The starting design was a 125-residue nanobody, modelled with its CDR1 and CDR3 loops against the strands and neighbouring loops of bacterial small ribosomal subunit protein uS17. All structures and binding outcomes here were computer predictions, with nothing measured.

Target sequence: MERVVNKQIRQGVVISAKMNKTRVVVGQMVTHHRLYGKTIRRHKKYYVHDEKNISQVGDYVEIVSSRPLSRLKRWQLRKVIKKGNI

Starting nanobody: QVQLVESGGGLVQTGGSLRLSCAASGRTSILYIVGWFRQAPGKEREFVSSIRLRSGSTFYANSVKGRFTISRDNAKNTVYLQMNSLKAEDTAVYYCAAAVIYLSDPGEQELYAYWGQGTQVTVSS

This is the structural model for those sequences.
Amino acid sequence: MERVVNKQIRQGVVISAKMNKTRVVVGQMVTHHRLYGKTIRRHKKYYVHDEKNISQVGDYVEIVSSRPLSRLKRWQLRKVIKKGNI
Amino acid sequence: QVQLVESGGGLVQTGGSLRLSCAASGRTSILYIVGWFRQAPGKEREFVSSIRLRSGSTFYANSVKGRFTISRDNAKNTVYLQMNSLKAEDTAVYYCAAAVIYLSDPGEQELYAYWGQGTQVTVSS
Repeated sequence: MERVVNKQIRQGVVISAKMNKTRVVVGQMVTHHRLYGKTIRRHKKYYVHDEKNISQVGDYVEIVSSRPLSRLKRWQLRKVIKKGNI
Repeated sequence: QVQLVESGGGLVQTGGSLRLSCAASGRTSILYIVGWFRQAPGKEREFVSSIRLRSGSTFYANSVKGRFTISRDNAKNTVYLQMNSLKAEDTAVYYCAAAVIYLSDPGEQELYAYWGQGTQVTVSS
């Protein structure tokens, strides 16, 4: 049986690149507040595998969900959308 | 990358003043916000003040409002914290930090990408 994993795509900014092949990416998460119907924007951290170390702090990136690569790494770098400083 | 270097700490009497500096070097064009945090012995690091580098908008913790003023000199890539009317409770290591994203809550420490090594401020009675 081939298991189809639902891929989730997120966008965010790299805020840490201290570890080899590992990045911390922050994106906005939109939630609806039931009590008032308000939209609330929250930051969410993603631990991202960057096999080729192509992203750096400040880059705007696209990441895709994956099988766990480690305890915290459940995302892979898909592409760098915009470099922070060219 | 980006390096942040704090200076201006020292020993001062209650009621006195100090001015801290945070000089940024490297890829400073990616920085959006610079903030000051402090950590007293045995306590958790806490937010003090921040400034958005483009707009100049400032934010202060309630404990320092009216006494501390944050400012910037973008030409020198330096942020200042003027600390007046100092109290014993202001004694701490003060850290400069910078974020590479817009922050709606400037006190959220985990979102700051760069940190200085800290400068000691000691307020004696």

Numbering runs sequentially along each chain, without an antibody scheme. In CDR1, Arg27 hydrogen-bonded to the backbone of target Val57, Ser29 hydrogen-bonded to target Asn85, and Ile30 rested on target Gly84 and Asn85. In CDR3, Val100, Ile101, Leu111, Ala113 and Tyr114 covered a largely hydrophobic target surface, while Glu110 formed a salt bridge with target Lys45. This design was the first template, the best so far against which each mutant was compared.

The first mutant changed valine 100 to threonine and leucine 111 to phenylalanine. Val100 had packed against target Ile15, Val57 and Gly58, and Leu111 against target Val26 and His43. The predicted verdict was strongly detrimental. No reliable pose emerged; a hydroxyl on a greasy patch or an oversized ring could have been responsible.

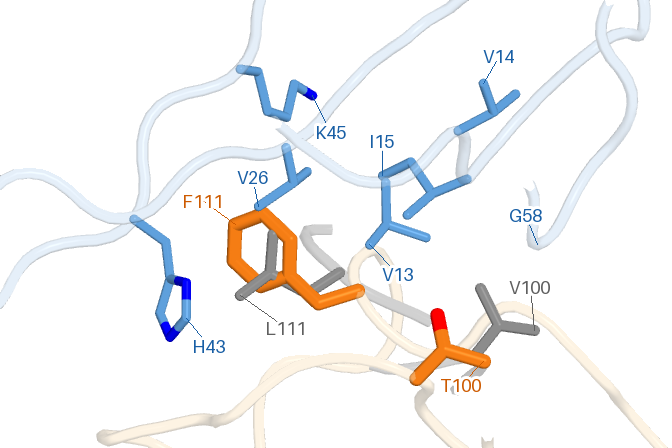
Valine 100 to threonine and leucine 111 to phenylalanine near target Ile15, Val26 and His43, with old side chains gray, new ones orange and target residues blue. Here and below, any dashes link polar atoms that lie close in one sampled model; a bond that most other predictions lack is treated as absent in the text.

Next, valine 100 to serine was paired with isoleucine 101 to tryptophan. Beside Val100's patch, Ile101 had touched target Val13 and Val26. Under these mutations, predicted affinity went down sharply. The binder again lacked a convincing placement, perhaps because serine gave up hydrophobic surface or tryptophan needed too much room.

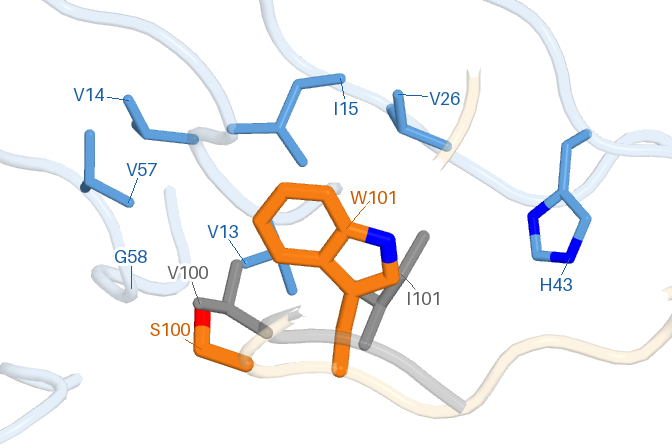
Valine 100 to serine and isoleucine 101 to tryptophan, overlaid on the template's pose near target Val13, Ile15 and Val26.

Alanine 113 to serine altered a residue lying against target Ile15. This mutant's predicted affinity rose above the template's. Ser113 hydrogen-bonded to the backbone of target Ile15, and binder Ile101 gained contact with that residue too. The hydroxyl probably satisfied an exposed backbone group with little added bulk. This mutant became the template.

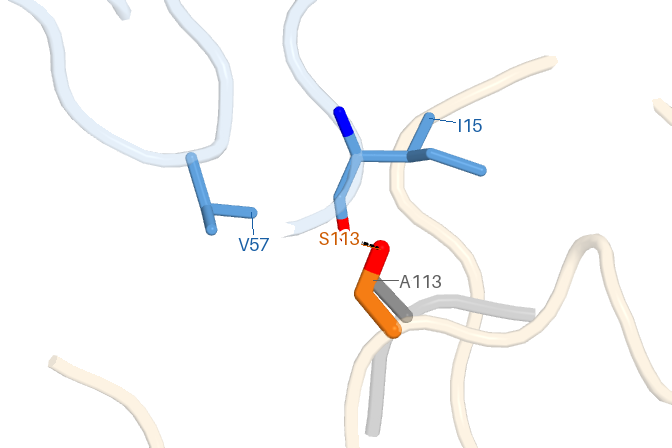
Alanine 113 to serine beside target Ile15 and Val57.

Leucine 111 to alanine came with tyrosine 114 to arginine. The old residues had rested on target His43 and Val57, respectively. When both went into the binder, computed affinity fell steeply. The pose became too uncertain to read, plausibly because two hydrophobic contacts were altered at once.

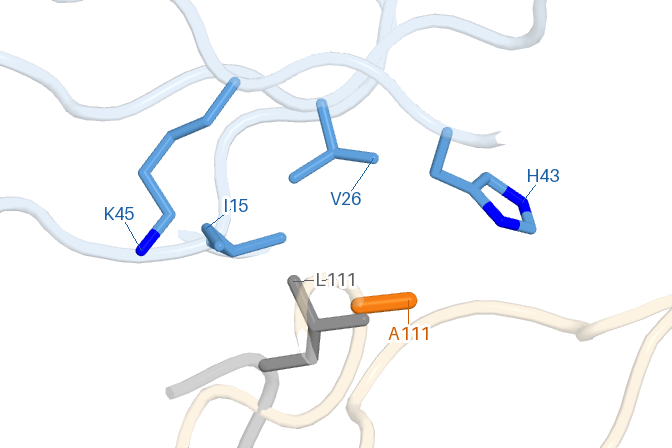
Leucine 111 to alanine near target Ile15, Val26, His43 and Lys45.

Isoleucine 33 to glutamine and serine 104 to tyrosine replaced residues with no steady target contact. They rendered the binder more potent in the prediction. Gln33 stayed off the target, but Tyr104 hydrogen-bonded to target Gln28 and packed against Gln28, Arg41, Arg42 and His43. An aromatic ring can lie along such long polar side chains, making tyrosine the likelier contributor, although neither mutation was tested alone. Both were carried into the new template.

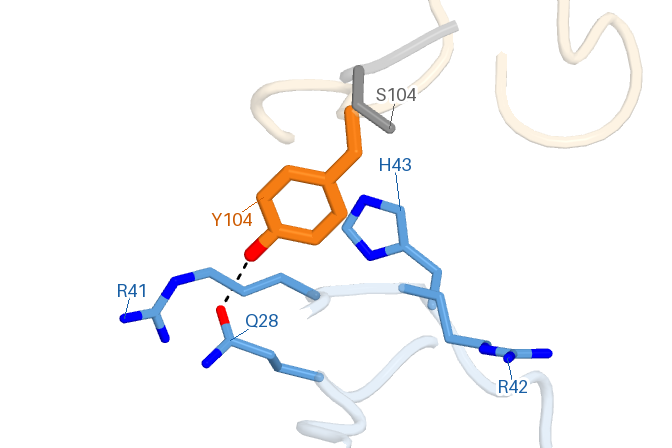
Serine 104 to tyrosine among target Gln28, Arg41, Arg42 and His43.

Serine 57 to arginine, in the binder's CDR2, changed another residue clear of the target. The modelled effect was inconsequential. Arginine found no lasting partner either, so the template stayed as it was.

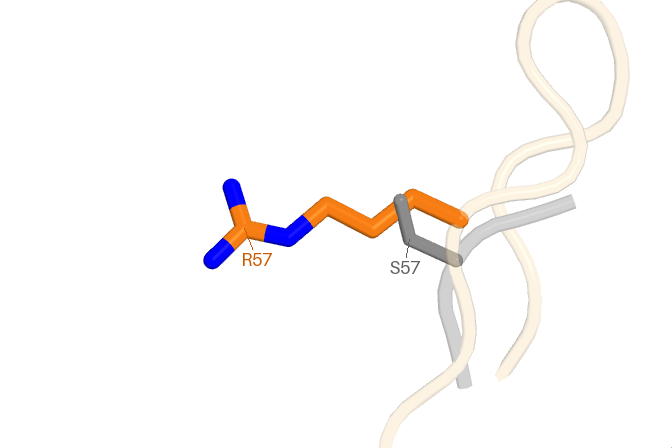
Serine 57 to arginine, with no target residue near enough to draw.

Serine 29 to alanine removed a hydroxyl that by now only grazed target Asn85. Predicted affinity held steady. Ala29 packed against that asparagine, suggesting the hydroxyl was dispensable, and the template kept serine.

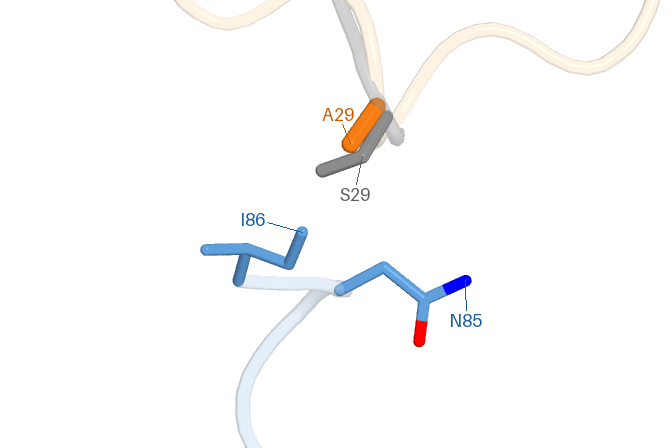
Serine 29 to alanine beside target Asn85 and Ile86.

Isoleucine 30 to tyrosine was combined with glutamate 110 to glutamine. Ile30 had nestled against target Val57, Gly84 and Asn85, whereas Glu110 now only brushed target Ile15 and Lys45. Expected affinity sank below the template's. Gln110 remained marginal. Tyr30 kept the target's Gly84 and Asn85 but lost Val57, and binder Arg27 lost its backbone hydrogen bond, pointing to a disturbed CDR1 as the likelier cause.

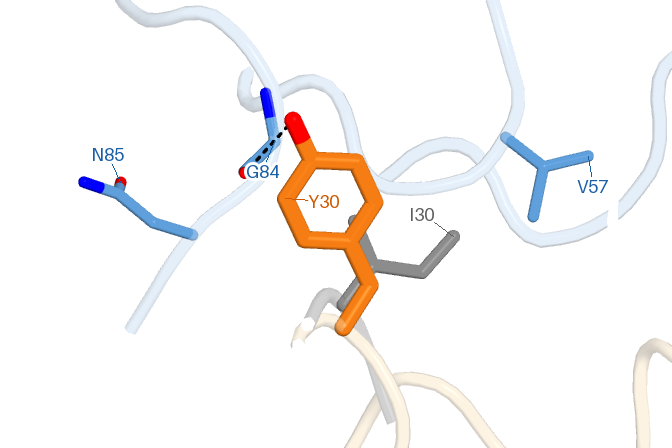
Isoleucine 30 to tyrosine near target Val57, Gly84 and Asn85.

Glycine 107 to alanine added a methyl at a CDR3 position without steady target contact. With it in the binder, predicted affinity held. Ala107 also stayed clear of the target, and the mutation was not kept.

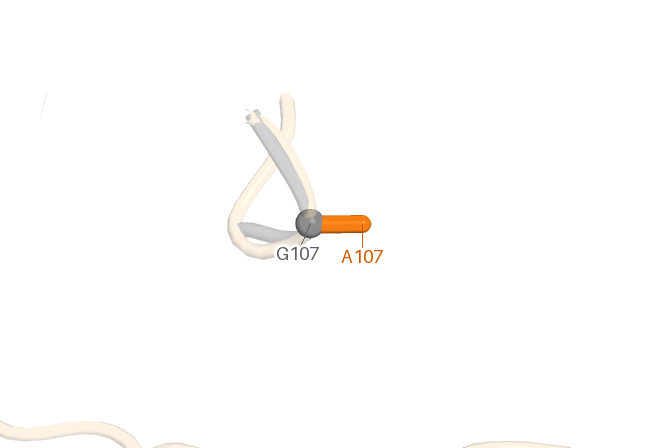
Glycine 107 to alanine, with no target residue within drawing range.

Tyrosine 102 to tryptophan accompanied tyrosine 114 to leucine. Tyr102 had made a backbone hydrogen bond to target His43, and Tyr114 had covered target Val57. The pair rendered the modelled binder far less potent. Trp102 preserved the bond, but Leu114 lost steady contact, and binder Ile30 also came off target Val57. Uncovering that valine was the more plausible explanation.

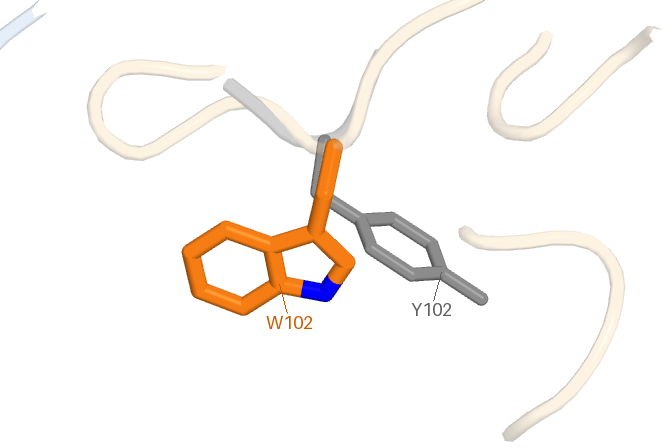
Tyrosine 102 to tryptophan, shown without target residues because none lay close enough.

Isoleucine 30 to arginine was tried with leucine 103 to glutamine. Ile30 had bridged target Val57, Gly84 and Asn85, while Leu103 scarcely reached target His43. The computed verdict was heavily detrimental. Gln103 was similarly peripheral, Arg30 only skimmed target Gly58, Gly84 and Asn85, and binder Arg27's hydrogen bond disappeared. A long, charged side chain probably sat poorly in the isoleucine's place.

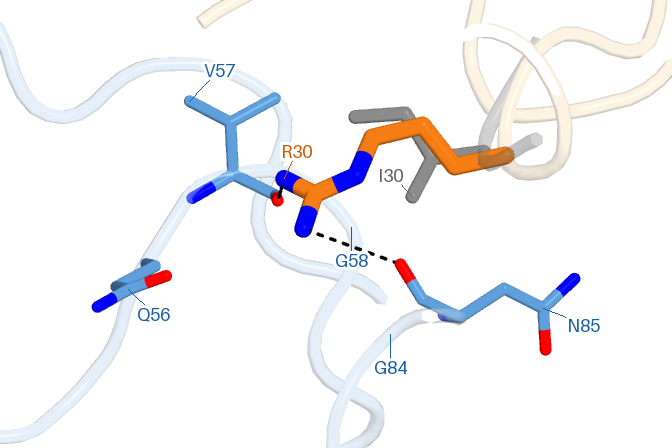
Isoleucine 30 to arginine near target Val57, Gly58, Gly84 and Asn85.

Isoleucine 30 to glutamate changed that same packing residue alone. Predicted affinity went down a long way. Glu30 made only glancing contact with target Val57, Gly58 and Asn85, and binder Arg27 again lost its bond. A carboxylate is costly to bury, and the isoleucine may also have held CDR1 in position.

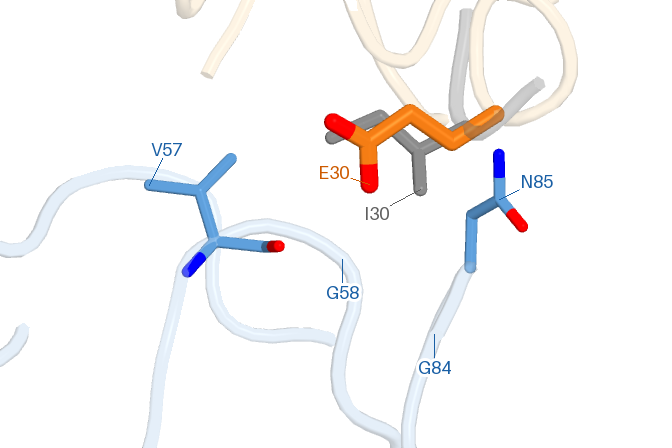
Isoleucine 30 to glutamate near target Val57, Gly58, Gly84 and Asn85.

Isoleucine 101 to leucine was joined by serine 113 to glycine. Ile101 had contacted target Val13, Val26 and His43, and Ser113 had bonded to the backbone of target Ile15. Predicted affinity sank far below the template's. Leu101 lost target Val13 and Gly113 hardly touched target Ile15, although binder Tyr104 gained a backbone hydrogen bond to target His43. Losing the serine's anchor, with glycine's added flexibility, could explain the drop.

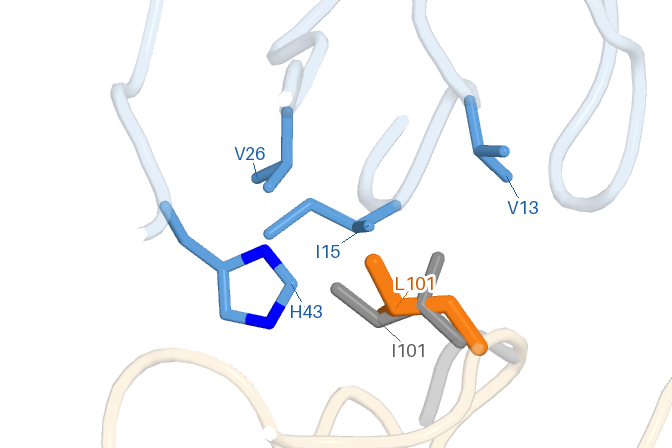
Isoleucine 101 to leucine among target Val13, Ile15, Val26 and His43.

Arginine 27 to glycine was paired with tyrosine 104 to histidine. Arg27 had packed on target Gln56 and bonded to the Val57 backbone; Tyr104 had spanned target Gln28 and Arg41 to His43. With both introduced, modelled affinity fell. Gly27 merely brushed target Asn85, and His104 retained the target's Arg41 to His43 stretch but lost Gln28. Either missing hydrogen bond could have mattered.

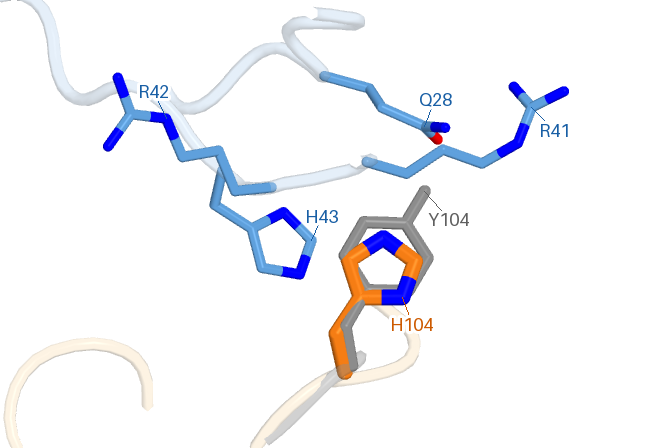
Tyrosine 104 to histidine near target Gln28, Arg41, Arg42 and His43.

Isoleucine 30 to lysine revisited the contact with target Val57, Gly84 and Asn85. It rendered the binder less potent in the prediction. Lys30 hydrogen-bonded to the backbone of target Val57, while binder Arg27 ceased to. One bond had been traded for another, apparently leaving nothing to pay for the lost packing.

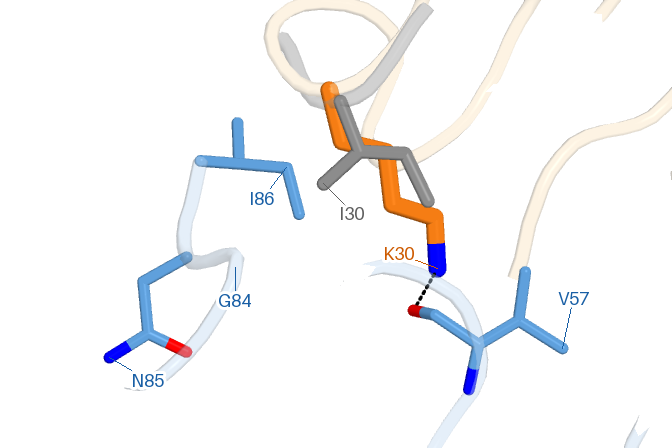
Isoleucine 30 to lysine near target Val57, Gly84, Asn85 and Ile86.

Isoleucine 101 to leucine returned, with tyrosine 114 to phenylalanine. Ile101 had touched target Val13, Val26 and His43, and Tyr114 target Val57. The predicted verdict was inconsequential. Phe114 still covered the valine, Leu101 again lost target Val13, and binder Tyr104 again gained the backbone bond. The ring at 114 therefore seemed to matter more than its hydroxyl. Leucine's tolerance here also pointed to Gly113 as the earlier problem. The template was unchanged.

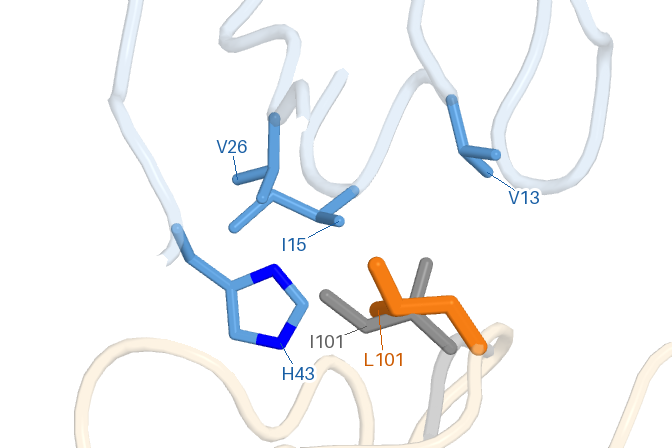
Isoleucine 101 to leucine beside target Val13, Ile15, Val26 and His43.

Tyrosine 104 to tryptophan and serine 113 to aspartate altered the hydrogen-bond partners of target Gln28 and Ile15, respectively. Under this pair, expected affinity went down drastically. No dependable pose was found. Tryptophan may have been too bulky, or aspartate, normally unable to donate a hydrogen bond, may have suited the target backbone poorly.

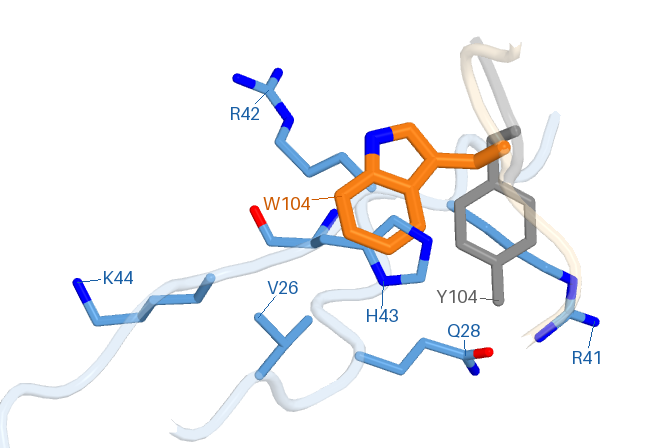
Tyrosine 104 to tryptophan, overlaid on the template's pose near target Gln28, Arg41, Arg42 and His43.

Isoleucine 30 to lysine was then combined with tyrosine 104 to serine, replacing the contacts around target Val57 and Gln28, respectively. Predicted affinity dropped below the template's. Lys30 again took over binder Arg27's bond, and Ser104 barely reached target His43. The decline was broadly like that with lysine alone, so the vanished tyrosine contacts showed no clear extra cost.

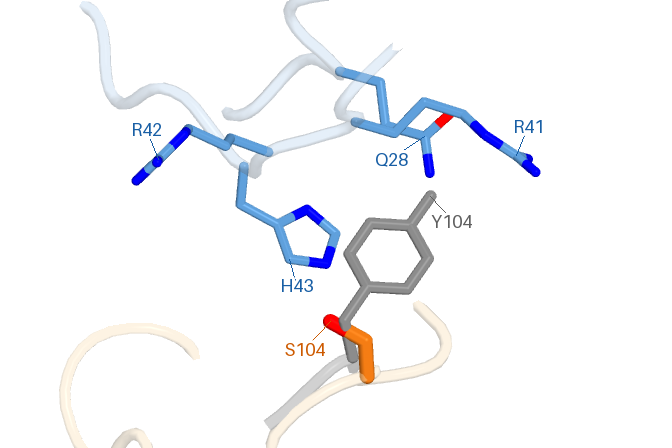
Tyrosine 104 to serine near target Gln28, Arg41, Arg42 and His43.

Leucine 111 to asparagine changed a residue packed against target His43 and Lys45. When it went into the binder, computed affinity fell markedly. Asn111 only skimmed target Ile15, Val26, His43 and Lys45. As the two side chains are similar in size, the likely loss was hydrophobic packing.

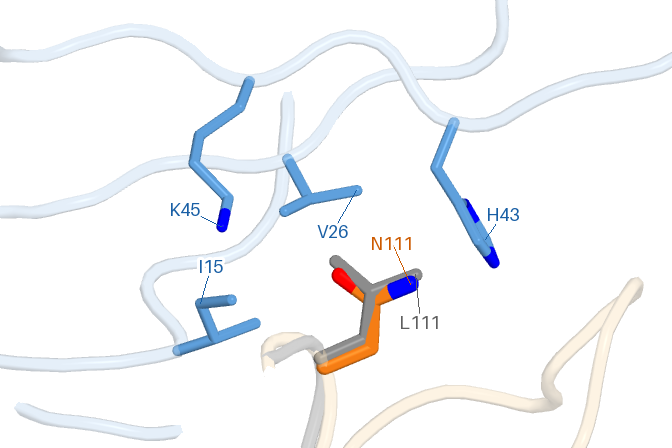
Leucine 111 to asparagine near target Ile15, Val26, His43 and Lys45.

The best design overall carried alanine 113 to serine, isoleucine 33 to glutamine and serine 104 to tyrosine. It was predicted to bind far better than the start, with moderate confidence in the interface.

Final nanobody: QVQLVESGGGLVQTGGSLRLSCAASGRTSILYQVGWFRQAPGKEREFVSSIRLRSGSTFYANSVKGRFTISRDNAKNTVYLQMNSLKAEDTAVYYCAAAVIYLYDPGEQELYSYWGQGTQVTVSS

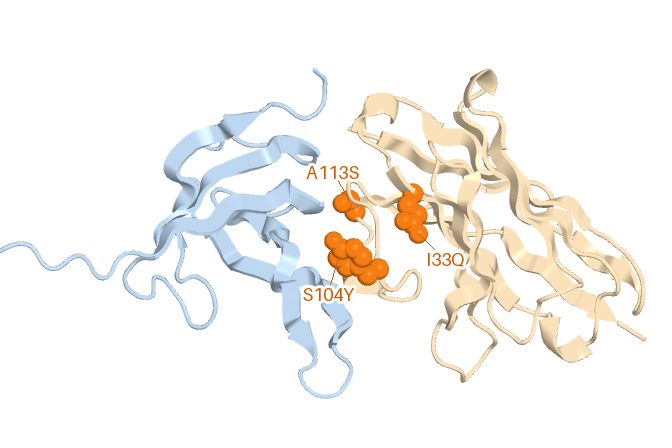
The final complex, with the target pale blue, the binder pale orange and side chains differing from the start as orange spheres.

The predictions favored hydrophobic cover for the target's Val13, Ile15, Val26, Val57 and His43, edged by hydrogen bonds to its backbone. On the binder, that meant Ile30 beside a bonded Arg27, valine at 100, isoleucine or leucine at 101, leucine at 111 and an aromatic ring at 114. Serine was preferred at 113, bonding to target Ile15, while the backbone at 102 engaged target His43. Tyr104 extended the interface to target Gln28, Arg41 and Arg42, though its benefit was never isolated.

The clearest things to avoid were charge at binder position 30 and a polar amide at 111. Evidence from paired mutations also argued against polar residues at 100, tryptophan at 101 or 104, glycine or aspartate at 113, and losing the ring at 114. The substitutions tried at binder positions 29, 57 and 107 made little predicted difference.